Q: What is the target, and where does the binder sit?

A: It is a carrier domain-containing protein from Actinomycetes. The binder, a nanobody, is modelled against a helical surface and the C-terminal loop beside it. All structures and binding outcomes here are computed estimates, and none has been measured.

Q: Here is the target: MSPAELEEILTRVVHPDDPHRRVLLPDEQLDTPLDDLDVDSLSRAEMVAVLGDTYRIDISDEQAAALDTPRAVLEFVSAHATPGGPWA

And the starting binder: QLQLVESGGGLVQAGGSLRLSCTASGSAYLMGWFRQGPGKEREFVASIYVKTGYYYYVDSVKGRFTISRDNAKNTLYLQMNSLKSEDTAVYYCAASVEFLRTEPSHWGKGTRVTVSS

A model of the two together, with the target as the first chain:
């Protein structure tokens, strides 16, 4: 998963009715809490559902609670979408 | 230039334990261990994301090996328990320094582990 792919997912769940508003994830925002990027608890739950469906990952409630920054999301998908991990 | 220095290899009896260390001279985003046994290709053992701590193991070491880091010392560990003769190998520390790259970019020189019966 790339930062650009996560931008598309977050843009869809945060701004579903506004085609001109975007969520942007430059490198300096990767450690910014999702709450500070206007990703509220409902949008976060929708993001988790989209990630699980897109990458075929069974995301537990505990794992979902740890996905609190863009970096955490990107590294989670990198770790769990590839059987045997990122270096397998 | 990132340098990786392994230590902790040696001779150990089957069923024994050993802890490998790898000290990094700089920042990495993903670190881990590979090993190369006699007459074999180098194989993945374990990996850990430096920031988030997500980890993976090859199936043959699950439950026996534990990967961890000490962030203050910039040091990666591999705790190896219940060692078997098939664990005999040169163990290499590896790191990726580019975010989300799936390939190691830096390698240590290796530390030898010999498991005797």
């Amino acid at each position: 998963m790339s930062p650009a792919e996560l931008e598309e997912i977050l843009t869809r769940v945060v701004h579903p009715d506004d085609p001109h508003r975007r969520v942007l994830l430059p490198d300096e925002q990767l450690d910014t809490p999702l709450d500070d990027l206007d990703v509220d608890s409902l949008s976060r739950a929708e993001m988790v559902a989209v990630l699980g469906d897109t990458y075929r990952i069974d995301i537990s409630d505990e794992q979902a609670a740890a996905l609190d920054t863009p970096r955490a999301v990107l590294e989670f998908v990198s770790a769990h979408a590839t059987p045997g991990g990122p270096w397998a | 230039q990132l340098q990786l220095v392994e230590s902790g290899g040696g001779l150990v009896q089957a069923g024994g334990s050993l802890r490998l260390s790898c000290t990094a001279s700089g920042s990495a985003y993903l670190m881990g261990w590979f090993r190369q046994g006699p007459g074999k290709e180098r194989e993945f053992v374990a990996s850990i994301y430096v920031k988030t701590g997500y980890y993976y193991y090859v199936d043959s070491v699950k439950g026996r090996f534990t990967i961890s880091r000490d962030n203050a010392k910039n040091t990666l560990y591999l705790q190896m328990n219940s060692l078997k003769s098939e664990d005999t190998a040169v163990y290499y520390c590896a790191a990726s320094v580019e975010f989300l790259r799936t390939e190691p970019s830096h390698w240590g020189k290796g530390t030898r582990v010999t498991v005797s019966s």

How are they numbered?

A: Sequentially along each chain, with no antibody numbering scheme.

Q: The first round is Y49I/F99L. Binder Tyr49 lies against target Glu75, Ser78, Ala79 and Pro86, hydrogen-bonding to Ser78. Binder Phe99 covers target Leu30, Arg71, Leu74 and Glu75. What happens to predicted affinity?

A: It falls, and no reliable pose emerges. Smaller side chains may leave gaps where the rings sit, though neither change is tested alone. The starting design remains the current lead.

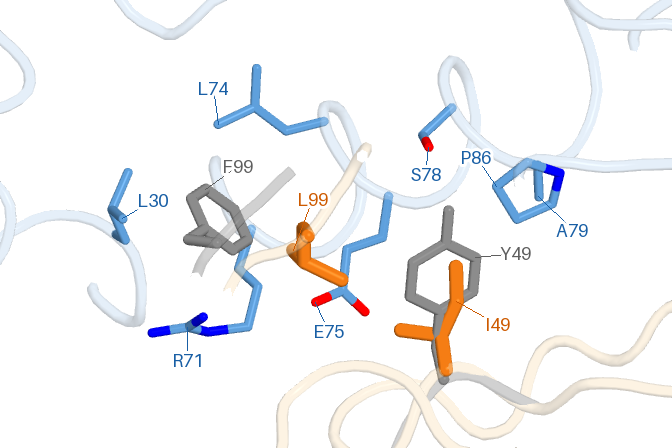
Y49I/F99L overlaid on the earlier pose near target Arg71, Glu75 and Ser78, with old side chains gray, new ones orange and target residues blue. The close-ups each come from a single predicted structure, whose polar contacts are dashed; only those that persist from model to model count as bonds in the text.

Q: Binder Gly32 grazes target Trp87. Would G32A be expected to raise or lower binding?

A: Lower it, most likely. The binder's placement becomes uncertain, perhaps because even a methyl group crowds the tryptophan.

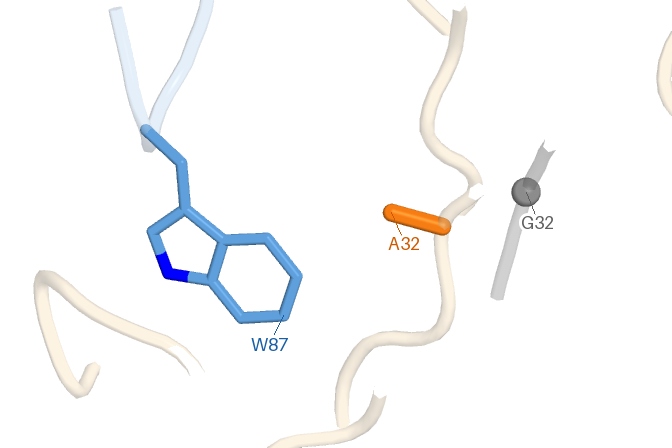
G32A beside target Trp87.

Q: Binder Glu103, in CDR3, also brushes target Trp87. Is binding gained or reduced with E103W?

A: Reduced, in the prediction, with no dependable pose. So faint an original contact does little to explain the loss.

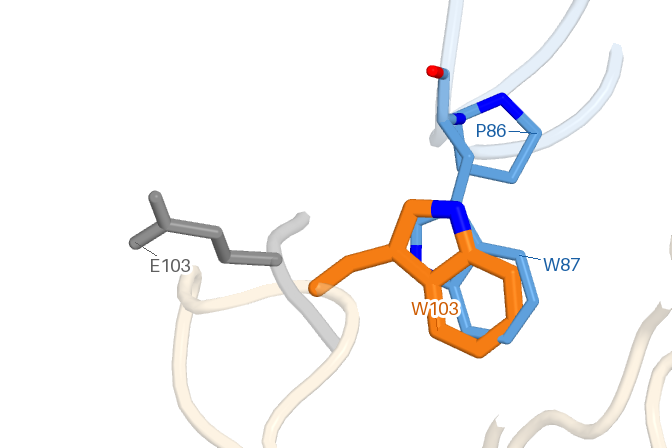
E103W overlaid on the earlier pose, with target Pro86 and Trp87.

Q: Y29R/Y49W replaces binder Tyr29, which skims target Glu75, and Tyr49, which rests on the helix. Does it gain or lose affinity?

A: Neither; predicted affinity is about the same, so the starting design stays. Arg29 forms a salt bridge with target Asp27 but approaches the positive target Arg71. Trp49 retains most of the packing without the hydrogen bond. Gains and losses may cancel.

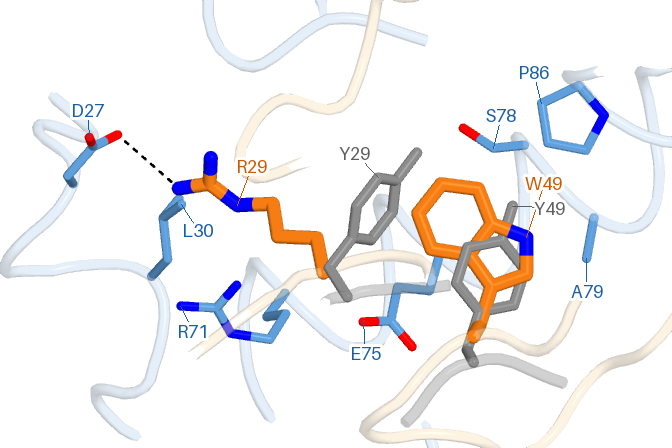
Y29R/Y49W among target Asp27, Arg71, Glu75, Ser78 and Pro86.

Q: Back at binder Gly32, bordering target Trp87, does G32Q enhance binding?

A: No, it reduces predicted binding and leaves the pose unresolved. With alanine also losing, there seems to be no room for a side chain here.

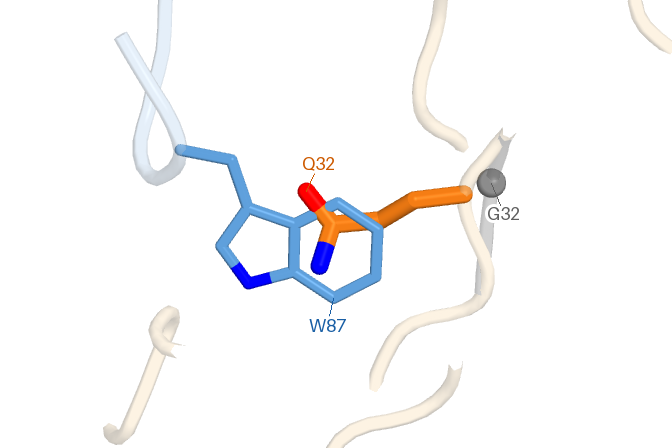
G32Q overlaid on the earlier pose beside target Trp87.

Q: Binder Ser96 lightly contacts target Trp87. With S96R, would the complex be more or less stable?

A: Less stable, as modelled. No convincing arrangement appears; arginine may be too long for this spot.

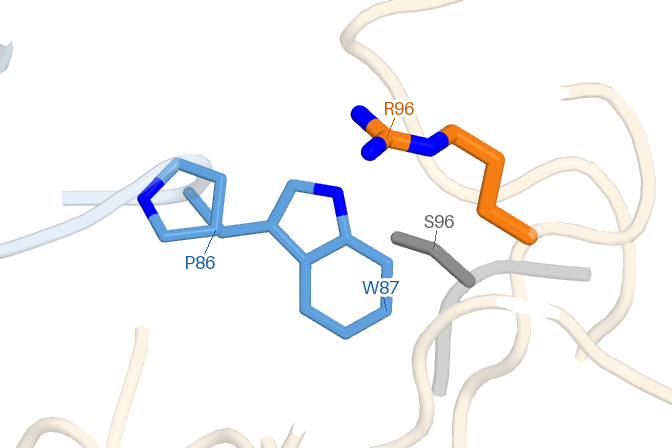
S96R near target Pro86 and Trp87.

Q: In CDR2, binder Thr52 rests against target Glu75 and hydrogen-bonds to it. Describe the effect of T52N.

A: Predicted affinity falls, and the binding geometry is uncertain. Asparagine can also donate hydrogen bonds, so threonine's shape and hydroxyl position may be what matters.

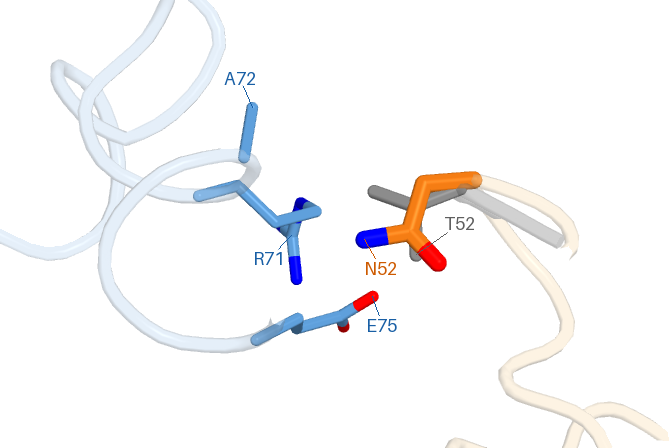
T52N overlaid on the earlier pose, with target Arg71, Ala72 and Glu75.

Q: Y49F removes the hydroxyl through which binder Tyr49 bonds to target Ser78. Should that raise or lower binding?

A: Raise it, the prediction says, and this becomes the current lead. Phe49 still meets target Glu75, Ser78 and Pro86, while binder Leu100 gains target Pro3. The hydrogen bond may not have repaid the cost of taking the hydroxyl out of water.

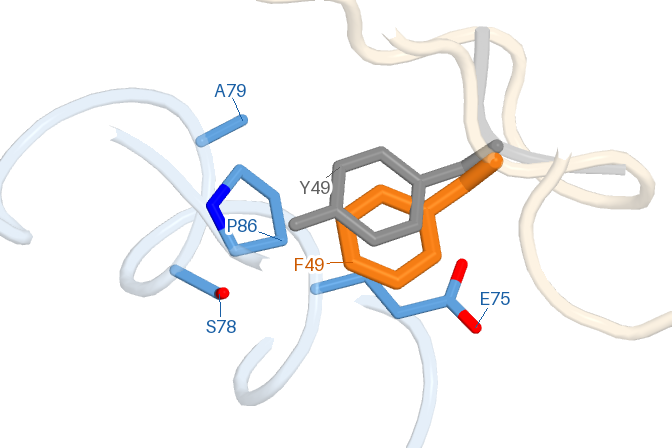
Y49F against target Glu75, Ser78, Ala79 and Pro86.

Q: F49H puts another ring against target Glu75, Ser78 and Pro86. Is binding gained or reduced?

A: Greatly reduced, by prediction, with no trustworthy pose. Histidine is smaller and more polar, suggesting that this position needs a broad hydrophobic face.

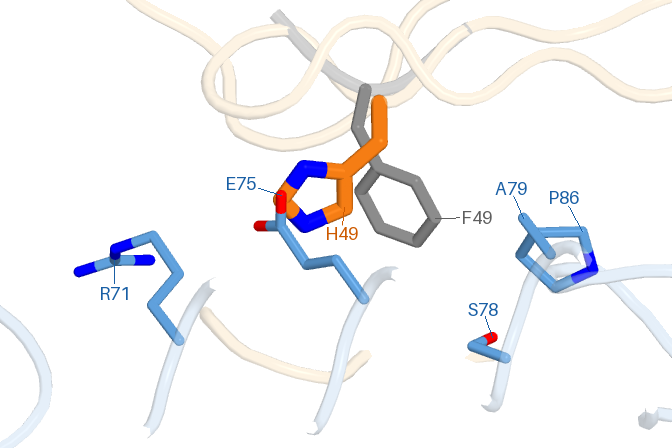
F49H overlaid on the earlier pose near target Glu75, Ser78 and Pro86.

Q: A95V/F99N alters binder Ala95, at the edge of target Trp87, and Phe99, on target Leu30, Arg71, Leu74 and Glu75. Tell me whether it gains or loses affinity.

A: It loses predicted affinity and cannot be placed reliably. Asparagine probably covers the leucines poorly, although valine could contribute through crowding.

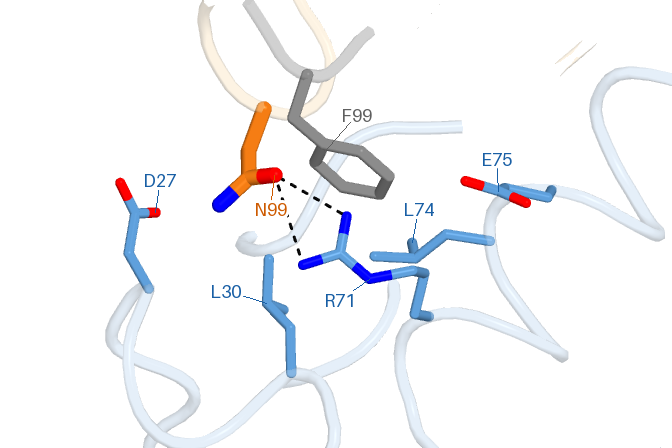
F99N near target Leu30, Arg71, Leu74 and Glu75.

Q: T52Q/F99Y changes that same phenylalanine and binder Thr52, the hydrogen-bond partner of target Glu75. Does it enhance binding?

A: No, computed binding drops. Gln52 contacts target Ala72 and Glu75, with a backbone hydrogen bond to the latter. Tyr99 meets target Pro3 and Leu74 and bonds to Arg71. However, binder Lys51 loses its salt bridge to target Asp31, which may outweigh the additions.

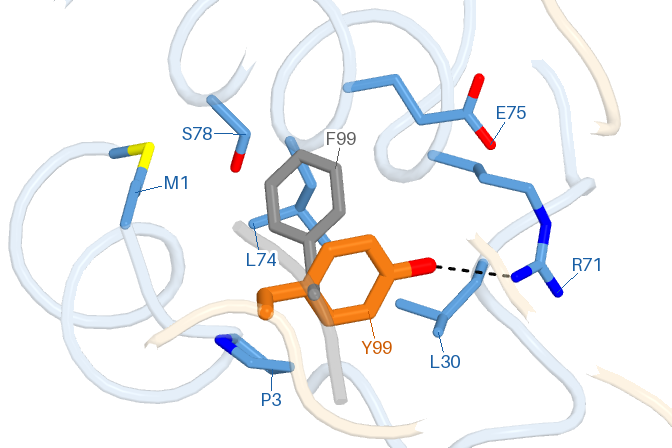
F99Y near target Pro3, Arg71 and Leu74, with the old binder overlaid on the new pose.

Q: Binder Leu30, in CDR1, touches target Pro86 and Trp87, while binder Tyr54 lies on target Glu75, Phe76 and His80. Would L30Q/Y54I make the complex more or less stable?

A: Far more stable, as predicted, and both changes join Phe49 in the current lead. Gln30 keeps target Trp87, and Ile54 trades target His80 for Ala72. Binder Lys51 and Thr52 gain packing on target Asp31 and Arg71, respectively, though binder Phe49 loses some. Compact isoleucine may seat CDR2 better on the helix, but the credit belongs to the pair.

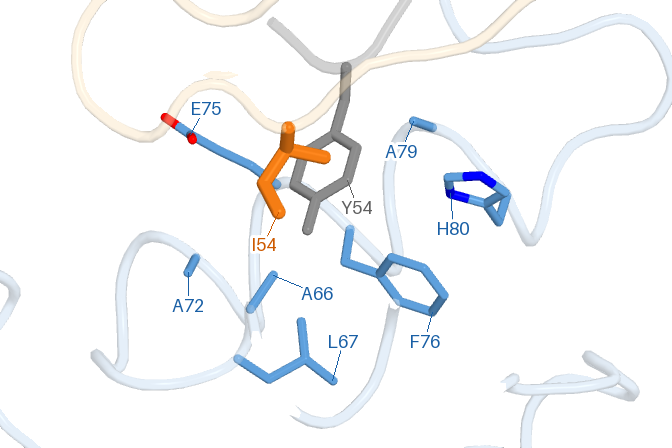
Y54I among target Ala72, Glu75, Phe76 and His80.

Q: Binder Gln30 now leans on target Trp87, and binder Leu100 on target Leu74 and Glu75. How does Q30W/L100W affect affinity?

A: Predicted affinity falls sharply, and no clear pose survives. Either bulky ring could obstruct the fit.

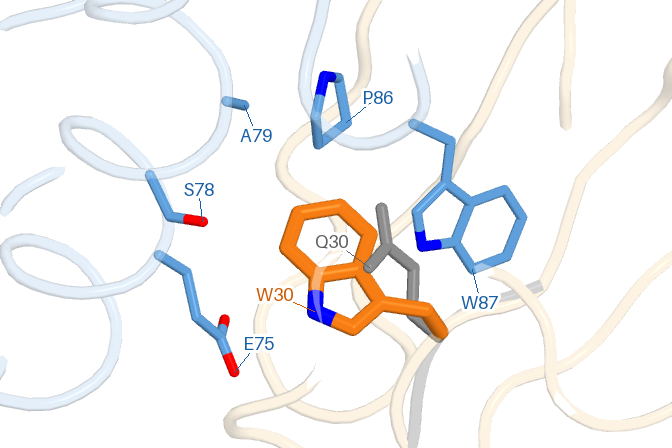
Q30W overlaid on the earlier pose near target Ser78, Pro86 and Trp87.

Q: Binder Tyr29 now hydrogen-bonds to target Glu75, and binder Ser47 sits against target Trp87. Would Y29R/S47R raise or lower binding?

A: Lower it greatly, by prediction, leaving the placement in doubt. Arg29 is tolerated in an earlier pairing, so Arg47 crowding the tryptophan is plausible, but losing Tyr29's bond could also matter.

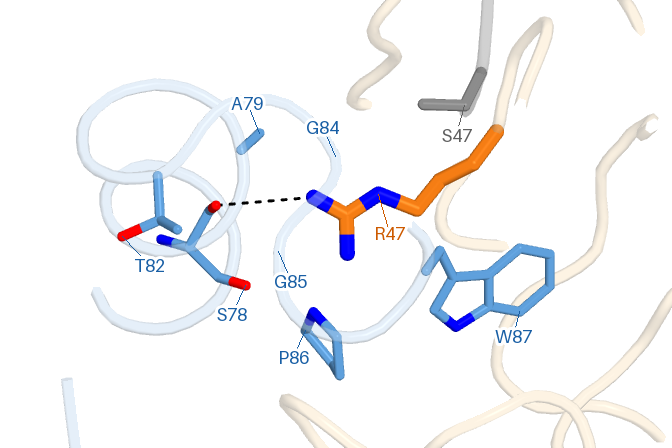
S47R near target Gly84, Gly85, Pro86 and Trp87.

Q: Binder Tyr55 just reaches target His80, and binder Leu100 contacts target Leu74 and Glu75. Is binding gained or reduced with Y55T/L100R?

A: Reduced, as computed. Thr55 makes a backbone hydrogen bond to target His80, but Arg100 finds no lasting partner, and binder Phe99 slips off target Leu74. That lost packing may be the cost.

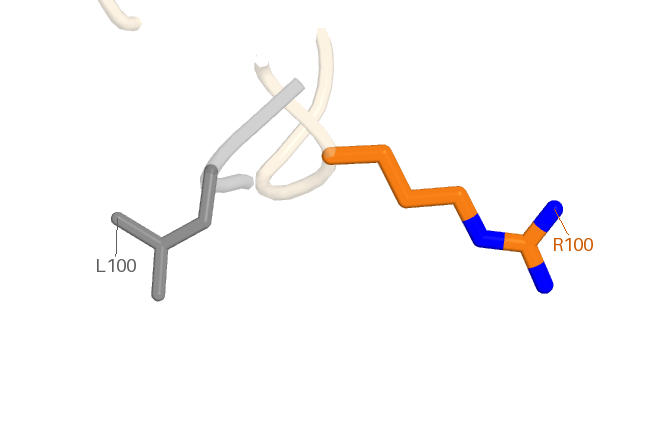
L100R, with the old binder overlaid on the new pose and no target residue near enough to draw.

Q: Binder Arg101 has a backbone hydrogen bond to target Trp87. Does R101L gain or lose affinity?

A: Neither; expected affinity is essentially level, and the change is not kept. Leu101 makes the same bond, which apparently depends little on the side chain.

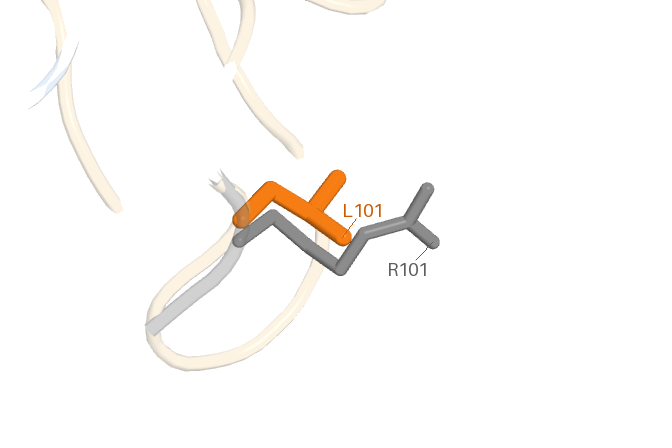
R101L, with no target residue near enough to draw.

Q: L100E puts an acid where binder Leu100 meets target Leu74 and Glu75. Does it enhance binding?

A: Yes, predicted binding improves, and Glu100 enters the current lead. It only grazes target Met1, while binder Phe99 gains target Ser78 and binder Arg101 loses its backbone bond. These contacts don't readily explain the gain; CDR3 may settle differently.

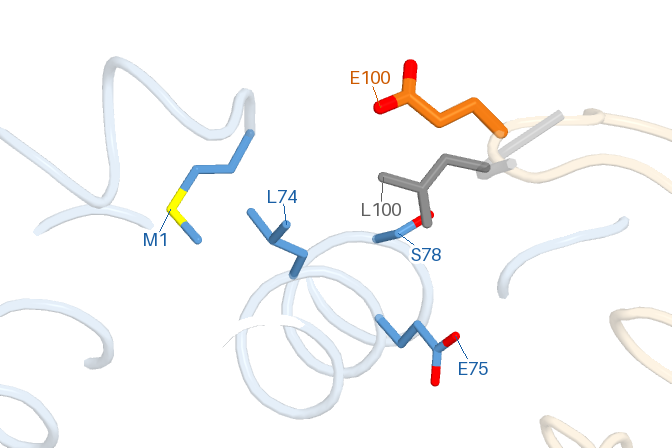
L100E with target Met1, Leu74, Glu75 and Ser78.

Q: Q30G/T52Y replaces binder Gln30, on target Trp87, and binder Thr52, on target Arg71, Ala72 and Glu75. Would the complex be more or less stable?

A: Much less stable, as modelled. Tyr52 spreads across target Ala66, Leu67, Ala72, Glu75 and Phe76 and adds hydrogen bonds. Yet Gly30 hardly reaches the tryptophan, and binder Tyr29 loses target Glu75. Glycine may loosen CDR1, or tyrosine may shift the binder.

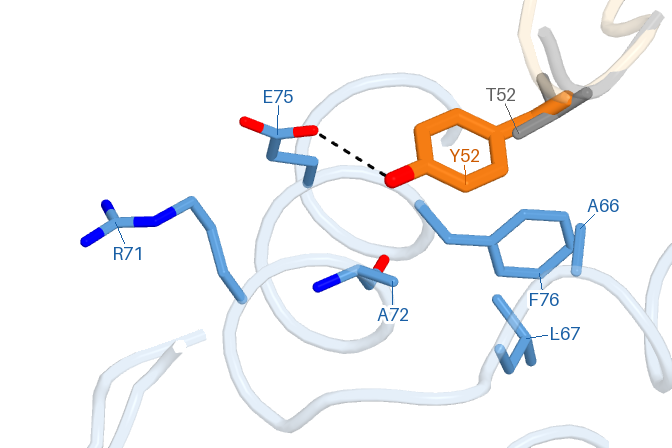
T52Y near target Ala66, Leu67, Ala72 and Glu75, with the old binder overlaid on the new pose.

Q: Binder Thr102 sits at the fringe of target Pro86 and Trp87. Describe the effect of T102D.

A: Predicted affinity holds steady, and threonine stays. Asp102 is equally peripheral, which probably explains the indifference.

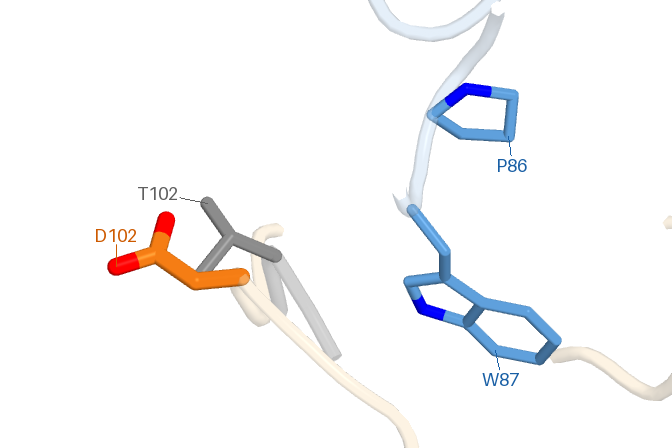
T102D beside target Pro86 and Trp87.

Q: Which design ranks highest overall?

A: The L30Q/Y49F/Y54I/L100E variant, predicted to bind far better than the start: QLQLVESGGGLVQAGGSLRLSCTASGSAYQMGWFRQGPGKEREFVASIFVKTGIYYYVDSVKGRFTISRDNAKNTLYLQMNSLKSEDTAVYYCAASVEFERTEPSHWGKGTRVTVSS

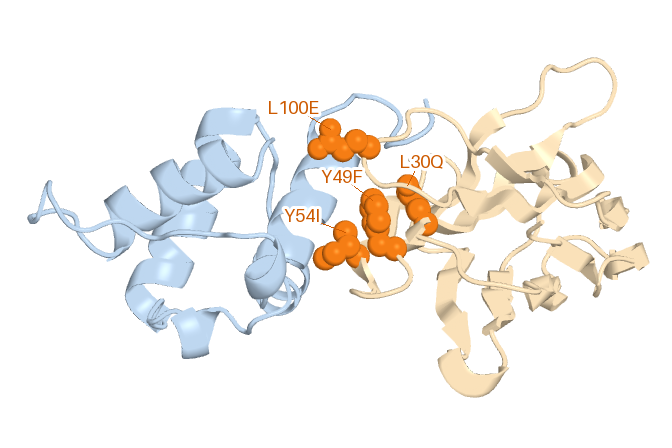
The whole final complex, with the target pale blue, the binder pale orange and the L30Q/Y49F/Y54I/L100E side chains as orange spheres.

Q: What does this target want from a binder?

A: The predictions favor a close fit around target Trp87, supplied by binder Gln30, Phe34, Phe44, Ser47 and Pro104, with glycine kept at 32. Binder Tyr56 covers the adjoining loop.

Along the helix bearing target Glu75, they favor hydrophobic binder side chains: phenylalanine at 49 and 99, and isoleucine at 54, tested only alongside Gln30. Binder Tyr29 and Thr52 hydrogen-bond to that glutamate, and binder Lys51 pairs with target Asp31. At binder position 100, glutamate ranks above leucine despite touching less.

They disfavor histidine at 49, asparagine at 52 and added bulk near the target's tryptophan. Every variant replacing binder Phe99 also ranks lower, though each carries a second change. Extra contacts alone do not ensure better predicted binding, especially when existing ones are lost.